# Substitutions in a minibinder against a LysR substrate-binding domain

The target is a LysR substrate-binding domain-containing protein from Actinomycetes.

Target sequence: MRLVHLLDDPYRAVLPKGHRLAVKRVLDLADLAGEPWVGSERPGPCLDAVLDGCAAAGFTPAYVVESEDYATAQGFVAAGLGISLIPDLGLANRHSGVVVRRVRGPEPVRSIHAAVRETSLGRPALDGLLAALRNASAG

Starting binder sequence: MEDLIELVKKELGVKEEKREGERFAVLKTKKGIKVAVTDGKLTKEMFEKHEDAPIYIFSNKEYFILN

Backbone model:
């Protein structure tokens, strides 16, 4: 098996329109510590990345509702139940009732990788497929 | 994991999608190459079960500590 990094996909803060923190272009992750949180990730490495980032910022999120679908999570945020962190890829079809902000201190990130069978390495069709996936993340 | 599936559909085209539970899918691209997708850990069992899929797309690098 050969591991190939495809892209880094940073989490964005997703706030209801009119939220007091929306005046900032970039939020400190700790700014969100006191907010009610809408869950956006199933248990696993993506949720671990969010929780690890929050722990590094000094807090554990207080989830008021959990959703395992980024569109549903945005709906809850738009309804005013709380804020969320959603990876940038998951915001391609942004809900009109939310605003999206970058986060620092730290910026949680999910890394997208491909595990490639070694017997398949060097095949032009596979190389083209990998290049297409990497180029999509650059856009 | 729906966003990862949509990425593959958008960039490569997909003829067939087979879900195995809520966290694993095998996508047959229009060029015939199979791409497996998971939003959980990539396990050795998954990798060995789908030997006809040359590529597994997954999140984060904590997949499995095997050599």
């Amino acid at each position: 098996m050969r591991l190939v990094h495809l892209l880094d996909d940073p989490y964005r803060a997703v706030l209801p329109k009119g939220h007091r923190l929306a005046v900032k272009r970039v939020l400190d992750l700790a700014d969100l510590a006191g907010e009610p949180w809408v869950g956006s990730e199933r248990p696993g490495p993506c949720l671990d990345a969010v929780l690890d980032g929050c722990a590094a910022a000094g807090f554990t999120p207080a989830y008021v509702v959990e959703s395992e679908d980024y569109a549903t999570a945005q709906g809850f945020v738009a309804a005013g139940l709380g804020i969320s962190l959603i990876p940038d890829l998951g915001l391609a079809n942004r809900h009109s009732g939310v605003v999206v902000r970058r986060v620092r201190g730290p910026e949680p990130v999910r890394s997208i990788h491909a595990a490639v069978r070694e017997t398949s390495l060097g095949r032009p069709a596979l190389d083209g497929l990998l290049a297409a996936l990497r180029n999509a993340s650059a856009g | 994991m729906e966003d990862l599936i949509e990425l593959v559909k958008k960039e490569l085209g997909v003829k067939e999608e087979k879900r195995e539970g809520e966290r694993f899918a095998v996508l047959k691209t229009k060029k015939g190459i199979k791409v497996a997708v998971t939003d959980g850990k990539l396990t050795k069992e998954m990798f060995e079960k789908h030997e006809d899929a040359p590529i597994y797309i997954f999140s984060n690098k904590e997949y499995f500590i095997l050599n």

Nothing here has been measured: the structures and all effects on binding are a model's predictions.

## D39H

Binder loop residue D39 only grazes target R42, P45 and C46. What does histidine do here?

Predicted binding is about the same, so the starting design remains the current lead. H39 brushes target R42 and E68, suggesting a peripheral position.

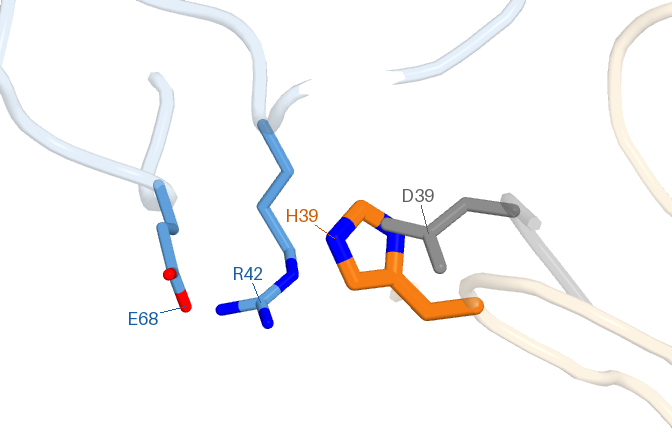
D39H near target R42 and E68, with the old side chain gray, the new one orange and target residues blue. These views use one predicted model apiece and draw its polar contacts as dashes; the text follows the consensus of the predictions, so the two can differ.

## I55V

On the binder's fourth strand, I55 rests against target helix residues L126, L129 and L130. How does a side chain one carbon smaller fare?

The calculation strongly favors it, and this mutant becomes the current lead. V55 touches only L126 of those three, while binder S59 gains contact with target R110 and binder Y63 with target P45. Less bulk may let the strand settle more comfortably.

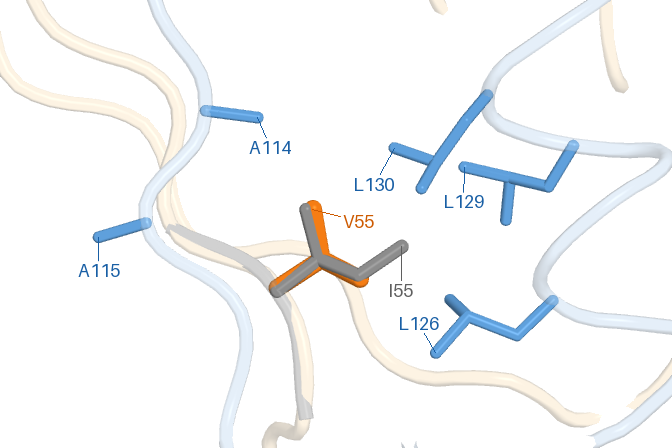
I55V with target A114, A115, L126, L129 and L130.

## N60H+Y63W+L66V

In the binder's tail, N60 touches target P45 and hydrogen-bonds to the P45 and S111 backbones. Binder Y63 meets target P45 and hydrogen-bonds to D48, and binder L66 touches target M1. What if all three change?

The combination is predicted to impair binding and is dropped. H60 keeps a backbone bond to target S111 but loses the side-chain bonds, W63 lies on target G44 and P45 without bonding to D48, and V66 makes no lasting contact. Lost hydrogen bonds may be responsible, though no substitution is isolated.

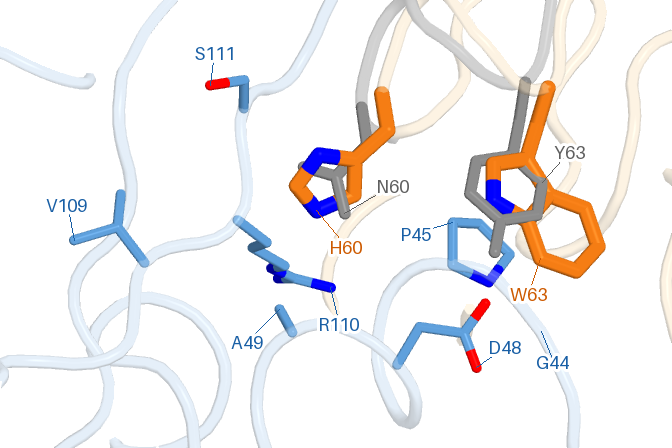
N60H and Y63W with target G44, P45, D48, R110 and S111.

## E51L+F58L+F64Y

Binder loop residue E51 touches target R117, strand residue F58 covers target L3 and H113 through A115, and tail residue F64 meets target M1 and L3. What comes of replacing them together?

This mutant is disfavored by the calculation and set aside. L51 and L58 retain only backbone bonds, to target R117 and H113 respectively, and Y64 has no stable partner. The combined loss of packing is a plausible cause.

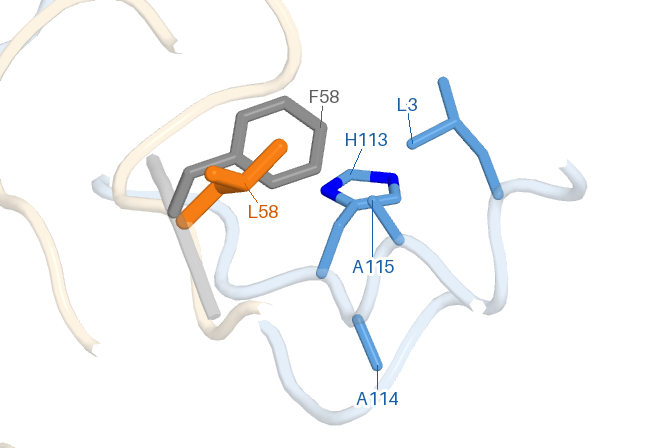
F58L with target L3, H113, A114 and A115.

## N60S

The binder's N60 side chain hydrogen-bonds to the backbones of target P45 and S111. How does a shorter polar residue compare?

Serine is predicted to diminish binding, so asparagine stays. S60 touches target P45 and bonds through its backbone to target H113, but N60's hydrogen bonds are gone. Serine is probably too short to bridge the same groups.

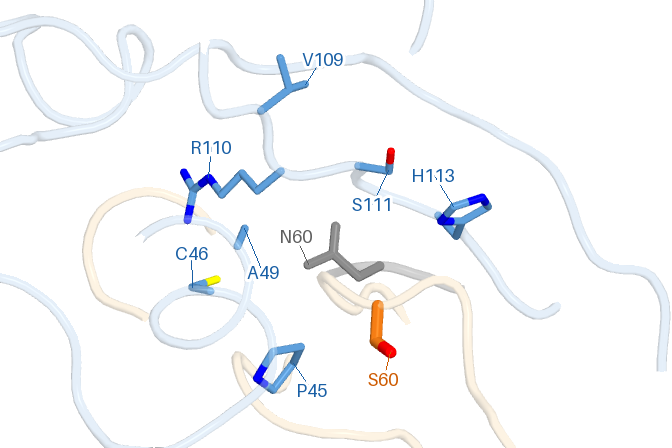
N60S with target P45, R110, S111 and H113.

## K10R+Y56F

K10, in the binder's first helix, has no lasting target contact. Strand residue Y56 pairs with the target A115 backbone and hydrogen-bonds to target R117. What do arginine and phenylalanine bring?

Together they are predicted to improve binding, and both enter the current lead. R10 just reaches target A136, while F56 keeps the backbone pairing and, lacking a hydroxyl, loses the R117 bond. The contacts do not explain the gain.

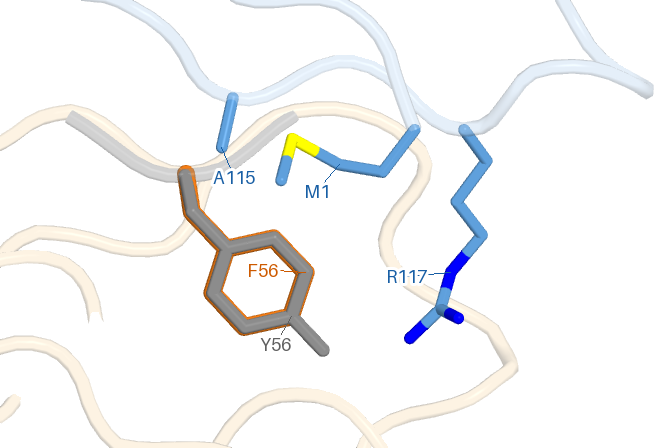
Y56F with target M1, A115 and R117.

## I33V

I33, on the binder's third strand, lies against target A125 and L129. Does trimming it matter?

The calculation shows no clear preference, and I33 stays. V33 holds on to target L129 alone, so the A125 contact seems dispensable.

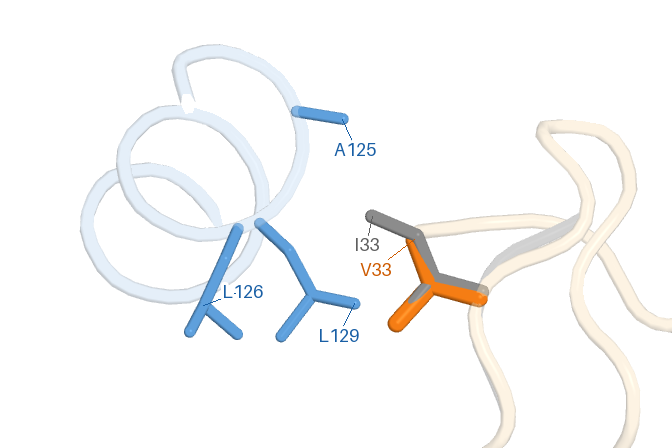
I33V with target A125, L126 and L129.

## L12A+F58L

Binder helix residue L12 contacts target L129 and L133, and binder F58 covers target L3 and H113 through A115. What happens when both shrink?

Predicted binding hardly moves, and neither is adopted. A12 only skims target L129, and L58 keeps just its backbone bond to target H113. New packing of binder E11 against target A132 and L133 may compensate.

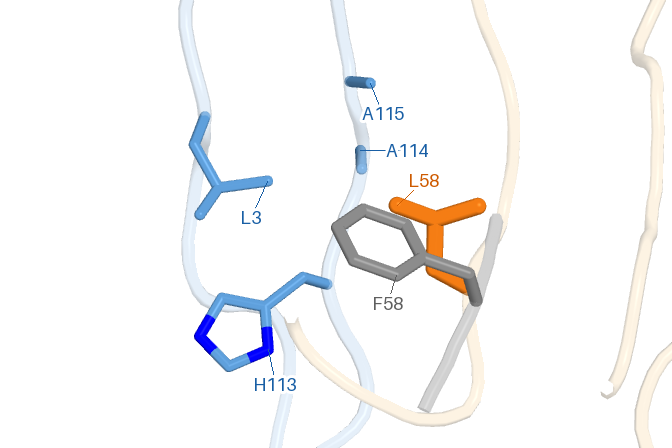
F58L beside target L3 and H113 through A115.

## F47H

F47, in the binder's second helix, touches target M1 and R117 and bonds to R117 through its backbone. How does a more polar ring do?

Histidine is disfavored by the calculation and is not kept. H47 preserves those contacts and even adds a hydrogen bond to target R117, although binder N60 loses one to target S111. The new bond may not repay the cost of partly burying a polar ring.

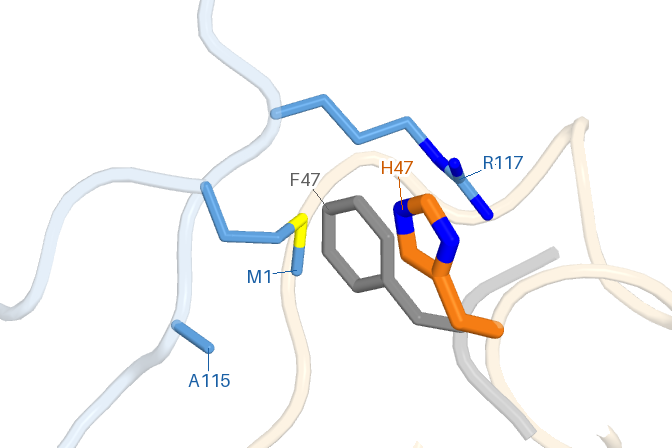
F47H with target M1, A115 and R117.

## F58N

The binder's F58 ring spans target L3 and H113 through A115. What if a small amide replaces it?

The calculation is essentially indifferent, and the current lead keeps F58. N58 loses the packing but maintains the backbone bond to target H113. Strand pairing apparently matters more here than the ring.

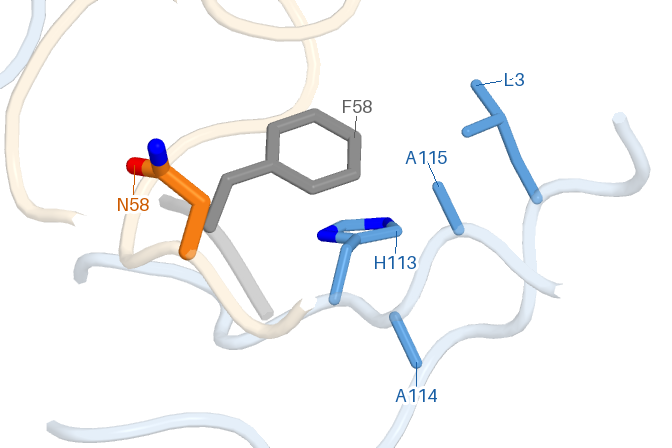
F58N with target L3, H113, A114 and A115.

## F47V+P54D+K61P

Binder F47 touches target M1 and R117. In the loops flanking the fourth strand, P54 pairs with the target R117 backbone and K61 leans on target H113. How does this triple mutant compare?

It is predicted to boost binding and becomes the current lead. V47 still touches target M1, and P61 target H113. D54 keeps the backbone pairing and adds a hydrogen bond to target S120 and a salt bridge to target R123. These polar links are an appealing explanation, but the three substitutions cannot be credited separately.

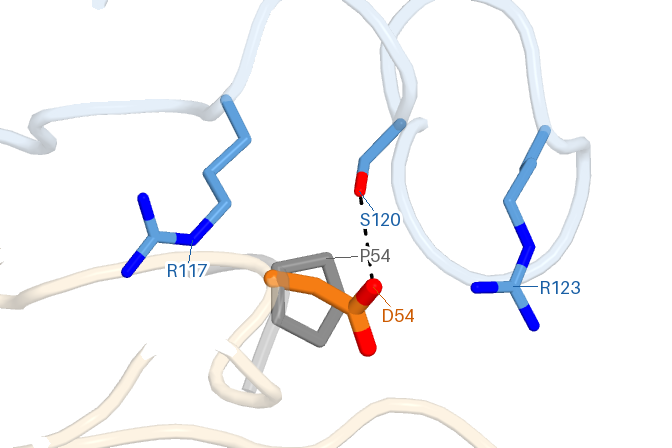
P54D with target R117, S120 and R123.

## D3P+E11M

In the binder's first helix, D3 sits near target D9, touches Y70, hydrogen-bonds to the G90 backbone and forms a salt bridge with R110. Binder E11 grazes target A132. What do two nonpolar replacements do?

They are predicted to impair binding severely and are discarded. P3 retains only target Y70, while M11 lies against target L133 and A136 and binder L7 loses L133. Losing aspartate's polar links probably outweighs methionine's packing, though either substitution could contribute.

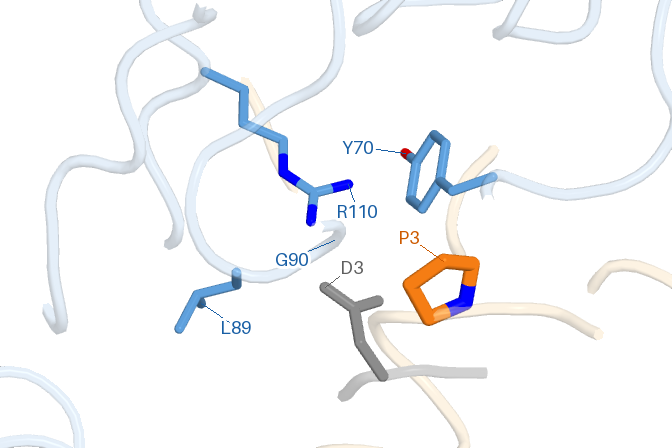
D3P with target Y70, L89, G90 and R110.

## D39F+V55L

Binder D39 brushes target R42 and P45, while binder V55 nestles against target A114, V116 and L126. What is the effect of enlarging both?

The calculation strongly disfavors the pair, so the current lead stands. F39 finds no stable contact, L55 meets target V116 and L129, and binder I57 loses target A114. Given the I55V result, crowding at position 55 is a reasonable inference, although F39 may share the cost.

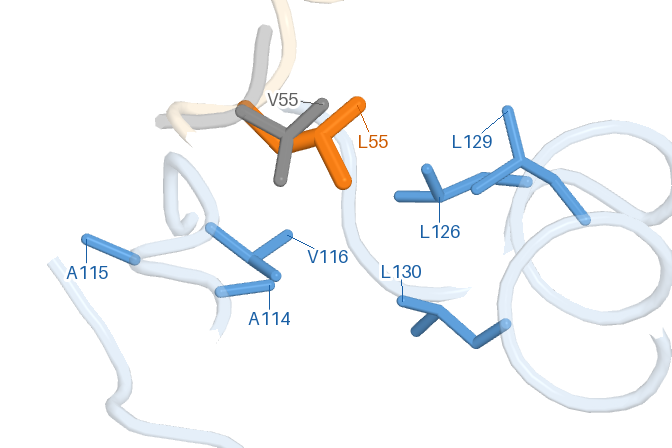
V55L with target A114, V116, L126 and L129.

## M46I+S59P+L66P

Binder S59 ends the fourth strand and touches target R110. Binder M46, in the second helix, and L66, in the tail, have no persistent target contacts. How do an isoleucine and two prolines fare?

The mutant is predicted to diminish binding and is left behind. P59 touches target C46 and R110, the other two remain disengaged, and binder I57 and F58 both lose target A114. Proline may distort the strand, but its effect is not isolated.

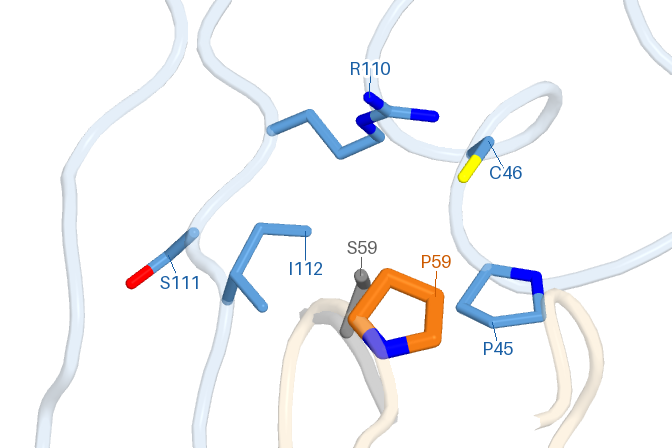
S59P with target C46, R110, S111 and I112.

## N60S in the current lead

Binder N60 now touches target P45 and R110 and hydrogen-bonds to the V109 and S111 backbones. What does serine do in this setting?

It is again predicted to impair binding, and N60 is retained. S60 keeps only a backbone pairing with target S111. Neither serine nor histidine reproduces asparagine's side-chain bonds, which suggests that the amide's geometry matters.

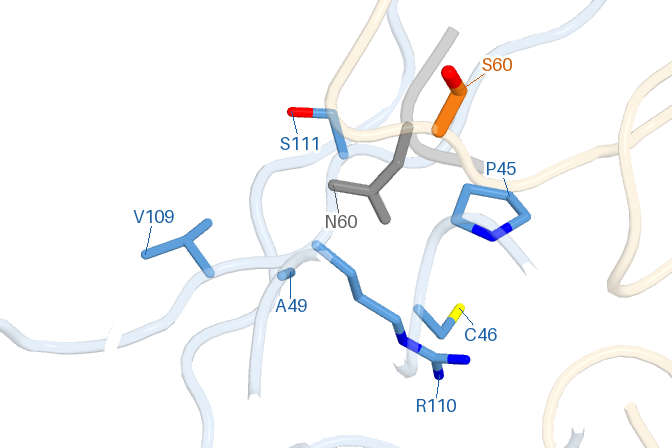
N60S with target P45, V109, R110 and S111.

## D54E

Binder D54 pairs with the target R117 backbone, hydrogen-bonds to S120 and forms a salt bridge with R123. Does a longer acid change anything?

Predicted binding stays level, so D54 remains. E54 makes the same contacts, implying that this site accommodates either length.

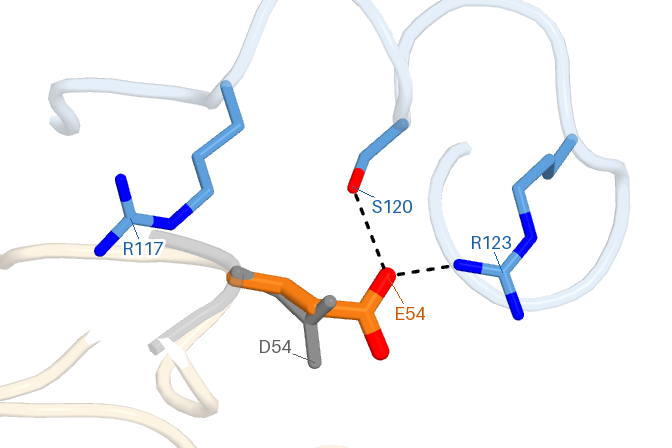
D54E with target R117, S120 and R123.

## The final design and what the target wants

The best design carries K10R+F47V+P54D+I55V+Y56F+K61P. The calculation strongly favors it over the start and models its interface with confidence.

Final binder sequence: MEDLIELVKRELGVKEEKREGERFAVLKTKKGIKVAVTDGKLTKEMVEKHEDADVFIFSNPEYFILN

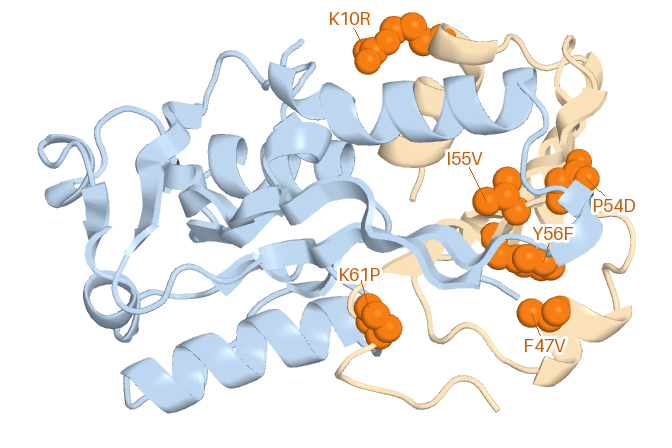
The final complex, with the target pale blue, the binder pale orange and side chains that differ from the start as orange spheres.

The predictions favor a binder whose residues 54 to 60 pair backbone to backbone with target R117, A115, H113 and S111. The clearest side-chain preferences are a compact valine at 55, facing target A114, V116 and L126, and asparagine at 60, bonding to the target backbone.

Combined substitutions give less direct support for aspartate at binder position 3 near target R110, an acid at 54 near target R123, phenylalanine at 56 and a nonpolar residue at 47. Valine at 33, histidine at 39 and asparagine at 58 each appear neutral.

The predictions argue against serine at 60, histidine at 47 and extra bulk at 55. More tentatively, they discourage proline at 3 or 59 and stripping the packing from positions 51, 58 and 64 at once.